# Mutating an antibody Fv against HxsD

The binder covered a surface of HxsD, a His-Xaa-Ser system protein from Alteromonadales, where helices displayed aromatic side chains among charged ones, beside a loop and a stretch of strand.

Target sequence: MILSLSKKRYSELVLRKALYWLESGCQWDIEENESEWLITFSCSQDDFVRCKCEFNKLLNDYYLREKIDSQTDDLKLAIIRKALKDLSKE

Starting Fv: VH: QVQLVQSGAEVKKPGASVKVSCKASGYTLTRGRMHWVRQAPGQRLEWMGWINPNSGVTRYSQKFQDRVTITRDTSTTTAYMELSSLRSEDTAVYYCALVYYDSDLHAFGIWGQGTMVTVSS VL: DIVMTQSPDSLAVSLGERATINCKSSQSLLSSNNGFSFLAWYQQKPGQPPNLLIYWISKRYSGVPDRFSGSGSGTDFTLTISSLQAEDVAVYYCHQISSNTNTFGGGTKVEIK

Modelled complex:
Amino acid sequence: MILSLSKKRYSELVLRKALYWLESGCQWDIEENESEWLITFSCSQDDFVRCKCEFNKLLNDYYLREKIDSQTDDLKLAIIRKALKDLSKE
Amino acid sequence: QVQLVQSGAEVKKPGASVKVSCKASGYTLTRGRMHWVRQAPGQRLEWMGWINPNSGVTRYSQKFQDRVTITRDTSTTTAYMELSSLRSEDTAVYYCALVYYDSDLHAFGIWGQGTMVTVSS
Amino acid sequence: DIVMTQSPDSLAVSLGERATINCKSSQSLLSSNNGFSFLAWYQQKPGQPPNLLIYWISKRYSGVPDRFSGSGSGTDFTLTISSLQAEDVAVYYCHQISSNTNTFGGGTKVEIK
Repeated sequence: MILSLSKKRYSELVLRKALYWLESGCQWDIEENESEWLITFSCSQDDFVRCKCEFNKLLNDYYLREKIDSQTDDLKLAIIRKALKDLSKE
Repeated sequence: QVQLVQSGAEVKKPGASVKVSCKASGYTLTRGRMHWVRQAPGQRLEWMGWINPNSGVTRYSQKFQDRVTITRDTSTTTAYMELSSLRSEDTAVYYCALVYYDSDLHAFGIWGQGTMVTVSS
Repeated sequence: DIVMTQSPDSLAVSLGERATINCKSSQSLLSSNNGFSFLAWYQQKPGQPPNLLIYWISKRYSGVPDRFSGSGSGTDFTLTISSLQAEDVAVYYCHQISSNTNTFGGGTKVEIK
């Protein structure tokens, strides 16, 4: 059973963090193409449903953490750029 | 602040077993992994396995899976590593290390002080 | 299983100079056969447990001085000490991290020249 995830939404780091904590009994393998992560789960249908639910929760948590960190970094950079611009006219 | 305190040094004969304890203080039982790592004198660090102290799920290194058992006691926040059929090459310092989900590290930031186990005739 | 190979085995560097430690994995840390892996670096002094320096290839752990940095990708990773201090004399280990396996490099002893 294959789960396809967009590389535009999910960075490599987010995927790696989520898969690390996955404890459901499914074996998984990762492949990629230019636009997607392709995760193959080797397990029964019942185990797959449970594993997918756990994995989606982990993905959403790490996606949100990365998004919040990025937004905070952008604000910090904007403040620094304005301060440097004001100083550079000297 | 999470601290890990391990049991004291042990001297064992070949063929015996050893059980090392690792007590966590300041750790709430949440999703995490208590790892066990050993280091023989002058050698590299060698991973033995982990236990999720919350769920009790374990994973073992292939090298040790036939001789190691990792357990935990949730009431005392203590993990245990038992190594059976000891040989002289099992002489090493045994460490516990804790990784918990909320730390967002995945690497081993919290280590016990180590327990020297000496196996000799 | 992934083998982690460090070079050099030992390194002598003058105070204030740059020390560079390399770590190579036998397979890509993004390989589907081994799953995803993280890369970390530790400092260990005699009689002490390892201390985490760098995680996720390049992130400094809390309290680690700015002179420590990590870089790399795929199979090739580097720990750099930009200006060696006396307290940096130690053995340094790289660490491949996954749910199923954890492999440490053989170590690099850093000394003052």

None of these binders was made or assayed, so all structures and binding effects are predictions. Binder residues carry H: (heavy chain) or L: (light chain), and target residues have no prefix. Numbering is sequential along each chain and follows no antibody scheme.

In the starting design, which served as the first lead, CDR-H3 lay against Y20, W21 and Y62 and paired its aspartates with K17 and R65. CDR-H2 met E23, while CDR-L1 covered R16 and I30.

## Mutant 1: H:H106F/L:I97L

H:H106 in CDR-H3 lay against K17, Y20, W21 and Y62 and hydrogen-bonded to W21, while L:I97 in CDR-L3 only grazed Y20. The pair of mutations was predicted to be beneficial, and this mutant became the current lead.

Phenylalanine gave up the hydrogen bond but kept the packing, and leucine settled against Y20. Nonpolar side chains probably suited this aromatic patch, although neither mutation was tried alone.

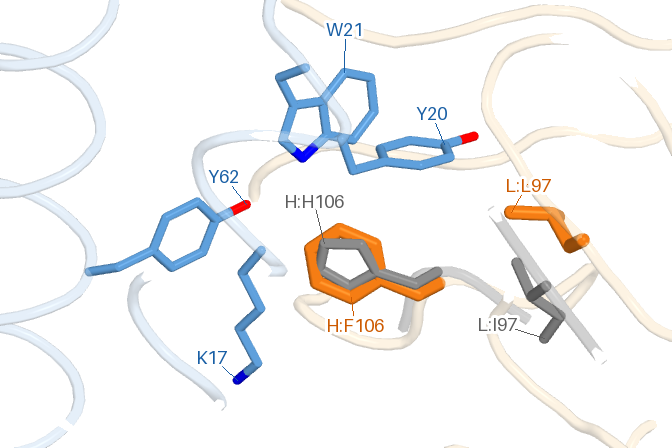
H:H106F/L:I97L with old side chains in gray, new ones in orange, and target residues K17, Y20, W21 and Y62 in blue. Only one of the repeated predictions is pictured each time, with dashes for its possible hydrogen bonds; a bond that most other predictions lack is treated as absent in the text.

## Mutant 2: L:S32R

In the current lead, L:S32 of CDR-L1 hydrogen-bonded to D29 and, backbone to backbone, to I30. Introducing arginine was expected to raise binding, and the mutation was carried forward.

Arginine lost the D29 bond but kept the backbone link, packed against I30 and formed salt bridges with E12 and E32. Pairing with these acids apparently outweighed the nearby positive charge of R16.

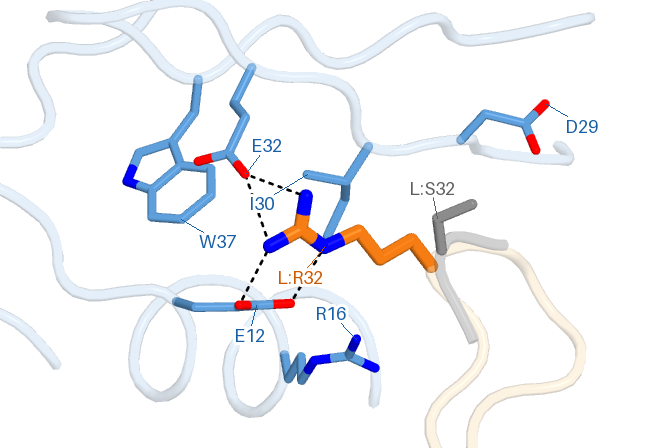
L:S32R with E12, R16, D29, I30, E32 and W37.

## Mutant 3: H:F106D/L:S99I

H:F106 rested on K17, Y20, W21 and Y62, and L:S99 in CDR-L3 hydrogen-bonded to the Y20 backbone. The mutant showed poorer predicted binding and was set aside.

Aspartate hydrogen-bonded to W21 but lost the ring's packing, and isoleucine, lacking a hydroxyl, merely brushed Y20. A charge among aromatic rings, the missing bond to Y20, or both could have been responsible.

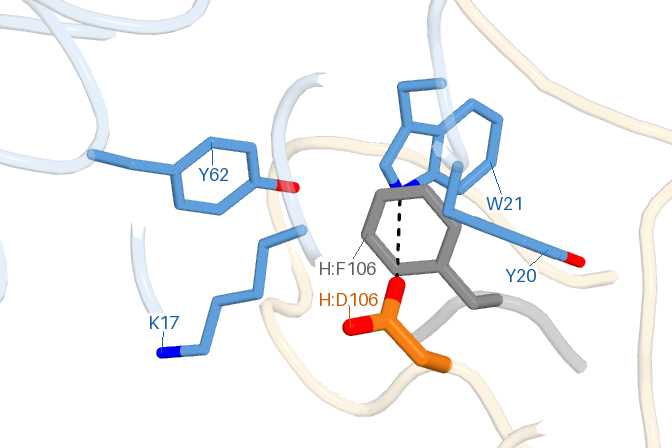
H:F106D with K17, Y20, W21 and Y62.

## Mutant 4: H:S103G

H:S103 in CDR-H3 had no lasting contact with the target. Given glycine there, binding was expected to be essentially unaltered, and the current lead stood. Glycine found no partner either, which suggested that this side chain mattered little.

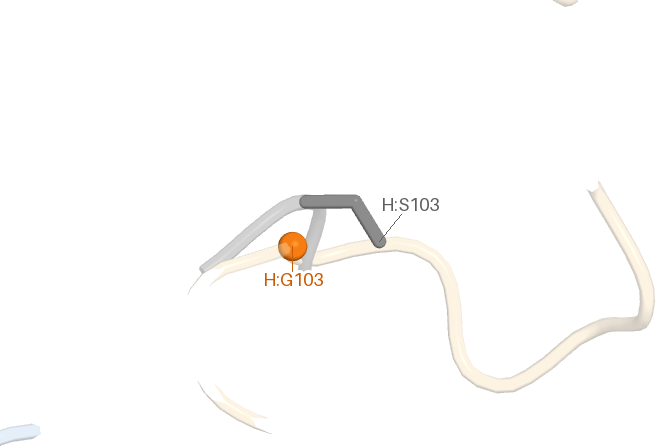
H:S103G, with no target residue near enough to draw.

## Mutant 5: H:D104W

H:D104 in CDR-H3 formed a salt bridge with K17, though it also lay near the like charge of D69. Tryptophan was predicted to be detrimental and was not kept.

The indole reached D69 and L77, but the salt bridge was gone. Charge pairing with K17 seemed to be worth more than the new packing.

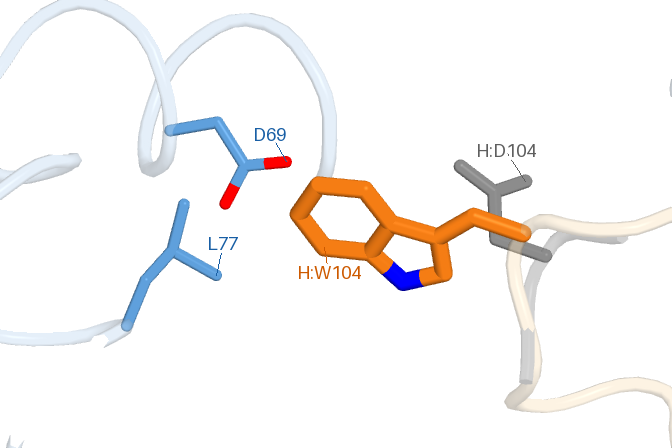
H:D104W with D69 and L77, the old binder overlaid on the new pose.

## Mutant 6: H:V57R/L:R32E

H:V57 in CDR-H2 touched E23, while L:R32 engaged E12, E32 and I30. Introducing both mutations lowered predicted binding, so the current lead remained.

H:R57 still touched E23 and hydrogen-bonded to its backbone, but L:E32 made no persistent contact. Repulsion from E12 and E32 was a plausible cause, though the heavy-chain mutation could have contributed.

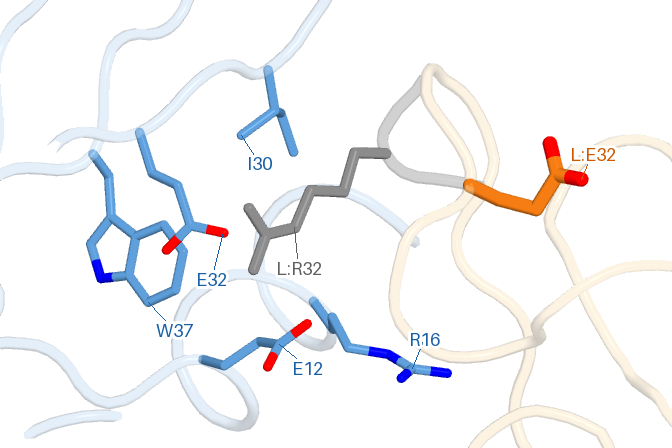
L:R32E with E12, R16, I30, E32 and W37.

## Mutant 7: H:S55T/L:S98Y

H:S55 in CDR-H2 hydrogen-bonded to E23, and L:S98 in CDR-L3 just reached Y20. The mutant showed poorer computed binding and was dropped.

Threonine preserved the E23 bond. Tyrosine packed against Y20 and W28 and hydrogen-bonded to W28, but neighboring L:S99 lost its bond to the Y20 backbone. The large ring may have displaced the loop, although its effect was not isolated.

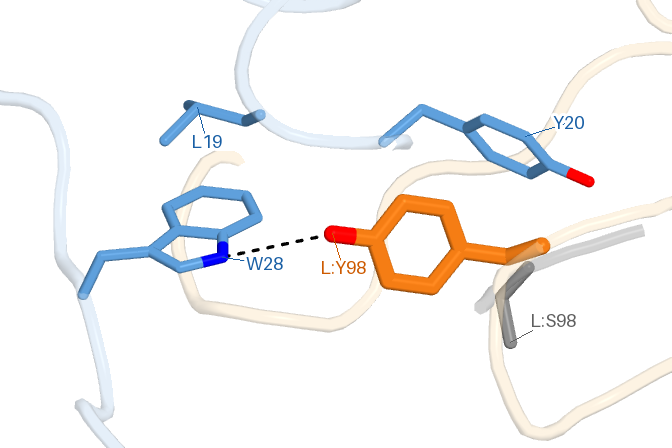
L:S98Y with L19, Y20 and W28.

## Mutant 8: H:Y101K/L:R32S

H:Y101 in CDR-H3 nestled among W21, L58, D61, Y62 and R65 and hydrogen-bonded to D61, while L:R32 paired with E12 and E32. Given these mutations, binding was expected to diminish, and neither was retained.

Lysine kept only the W21 packing, adding a backbone hydrogen bond to R65. Serine held I30 but lost the salt bridges. Because L:R32S undid the gain of mutant 2, the cost of removing tyrosine could not be separated.

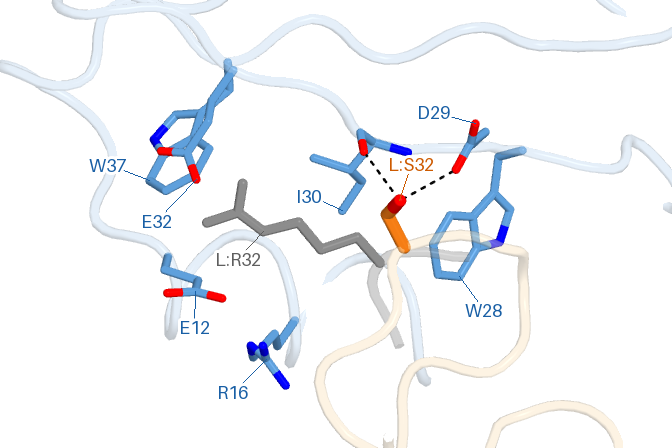
L:R32S with E12, R16, W28, D29, I30, E32 and W37.

## Mutant 9: H:G109H

H:G109 in CDR-H3 did not engage the target. Histidine was predicted to be inconsequential and was not adopted. It also stayed clear of the target, which probably explained the tolerance, although H:R59 gained a hydrogen bond to the E23 backbone.

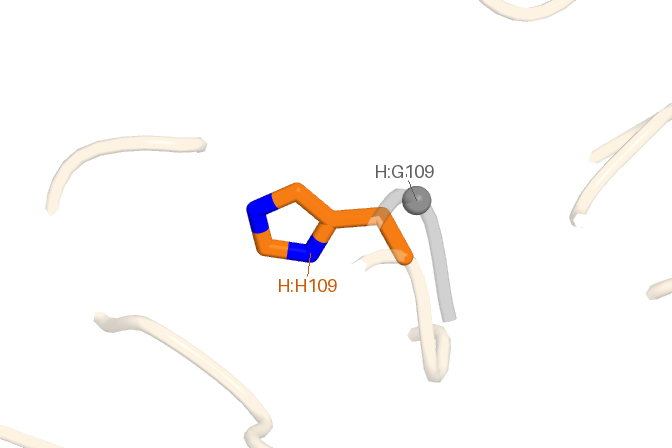
H:G109H, with no target residue close enough to show.

## Mutant 10: H:Y101R/L:R32S

H:Y101 lay against W21, L58, D61, Y62 and R65, and L:R32 bridged E12 and E32. Introducing this pair was expected to lower binding, leaving the current lead in place.

H:R101 kept W21 and formed a salt bridge with D61, but lost L58 and Y62. Its backbone hydrogen-bonded to R65, whose like charge lay close by. These changes may have added to the cost of losing the L:R32 salt bridges.

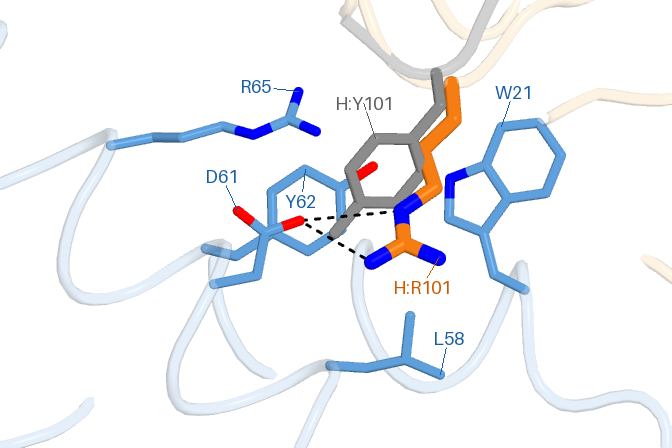
H:Y101R with W21, L58, D61, Y62 and R65.

## Mutant 11: H:Y100L

H:Y100 in CDR-H3 made no consistent target contact. The mutant showed about the same predicted binding, and the current lead stood. Leucine only skimmed W21, probably too lightly to matter, while CDR-L1 gained contact with W28 and lost it with D29.

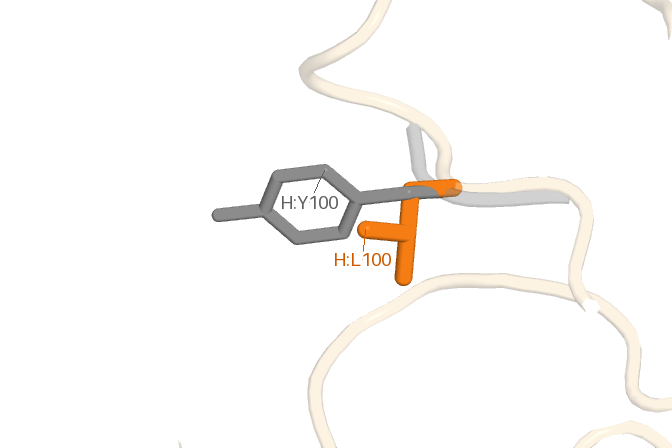
H:Y100L, with no target residue near enough to draw.

## Mutant 12: H:N52T/L:F36I

H:N52 in CDR-H2 packed against E23 and hydrogen-bonded to it, and L:F36 in CDR-L1 leaned on R16. Given both mutations, modelled binding was diminished, and the mutant was discarded.

Isoleucine touched R16 and W28. Threonine scarcely reached E23, and H:S55 and H:V57 lost their contacts with it too. The loosened hold on E23 was a likely cause, though neither mutation was isolated.

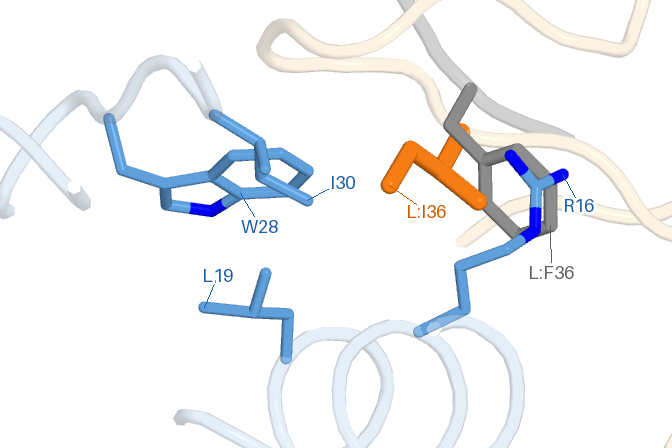
L:F36I with R16, L19, W28 and I30.

## Mutant 13: H:S55H/L:R32S

H:S55 hydrogen-bonded to E23, and L:R32 held E12, E32 and I30. The combination was predicted to be detrimental and went no further.

Histidine kept the E23 bond, but H:N52 and H:V57 no longer packed there, and L:S32 had no stable partner. Judging from mutant 2, losing the arginine could have been enough.

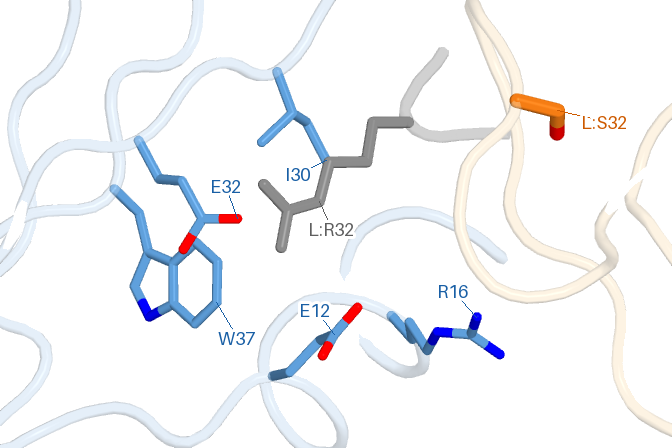
L:R32S with E12, R16, I30, E32 and W37.

## Mutant 14: H:H35W/L:F36D

H:H35 in CDR-H1 lightly touched Y20, and L:F36 rested on R16. Introducing these mutations was expected to lower binding greatly, and both were rejected.

Aspartate formed a salt bridge with R16 and touched W28, yet the L:L30 and L:S31 backbones lost their hydrogen bonds to R16. Tryptophan still only grazed Y20, and H:R33 stopped packing against that ring. The new charge may have diverted R16, or the bulky indole may have disturbed its neighbors.

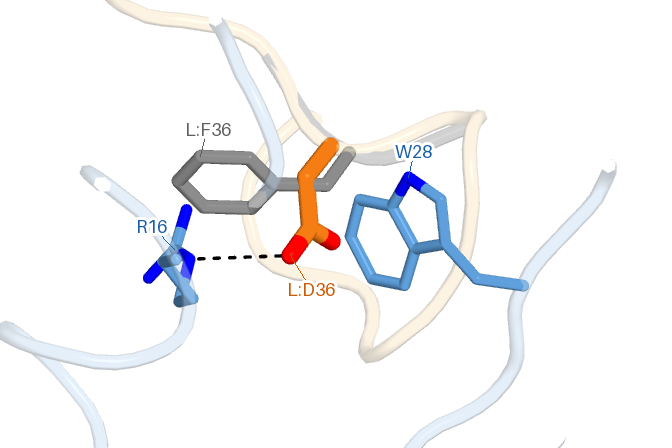
L:F36D with R16 and W28.

## Mutant 15: H:Y100L/L:N102S

Neither H:Y100 in CDR-H3 nor L:N102 in CDR-L3 maintained contact with the target. The mutant showed better predicted binding and became the current lead.

Leucine brushed W21, and serine remained off the target. Elsewhere, H:R59 hydrogen-bonded to the E23 backbone and L:S99 packed against Y20. Since H:Y100L alone had changed little, the gain probably depended on L:N102S or on the combination, but the contacts did not clearly explain it.

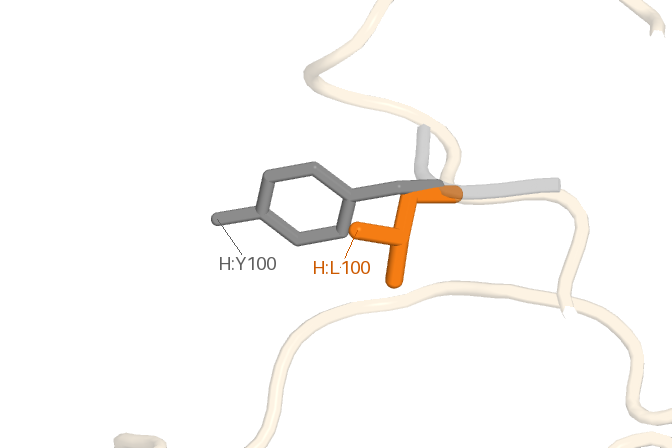
H:Y100L, with no target residue close enough to show.

## What the target wanted from a binder

The best design carried H:Y100L/H:H106F/L:S32R/L:I97L/L:N102S and was predicted to bind far better than the starting Fv.

Final Fv: VH: QVQLVQSGAEVKKPGASVKVSCKASGYTLTRGRMHWVRQAPGQRLEWMGWINPNSGVTRYSQKFQDRVTITRDTSTTTAYMELSSLRSEDTAVYYCALVLYDSDLFAFGIWGQGTMVTVSS VL: DIVMTQSPDSLAVSLGERATINCKSSQSLLSRNNGFSFLAWYQQKPGQPPNLLIYWISKRYSGVPDRFSGSGSGTDFTLTISSLQAEDVAVYYCHQLSSNTSTFGGGTKVEIK

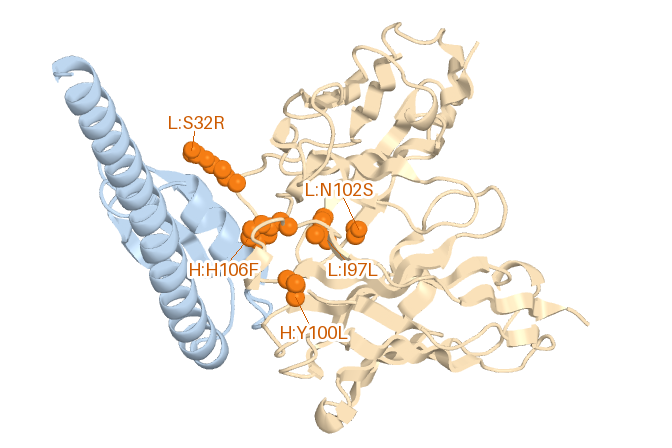
The final complex, with the target pale blue, the binder pale orange and side chains differing from the start as orange spheres.

The predictions favored nonpolar cover for Y20 and W21, supplied by aromatic rings at H:101 and H:106 and leucine at L:97, with H:R33 packed alongside. Around this center they favored complementary charges: arginine at L:32 for E12 and E32, and aspartate at H:104 for K17. These charge preferences were the clearest, since single mutations isolated them. The favored designs also kept small polar side chains for hydrogen bonding, with H:N52 and H:S55 at E23 and L:S99 at the Y20 backbone, and retained L:F36 against R16.

The predictions disfavored giving up the salt bridges of L:R32 or H:D104. On the less certain evidence of paired mutations, they also disfavored charge at H:101, H:106 or L:36 and large rings at H:35 or L:98. Added contacts did not improve predicted binding in the mutants that displaced established hydrogen bonds to R16 or the Y20 backbone.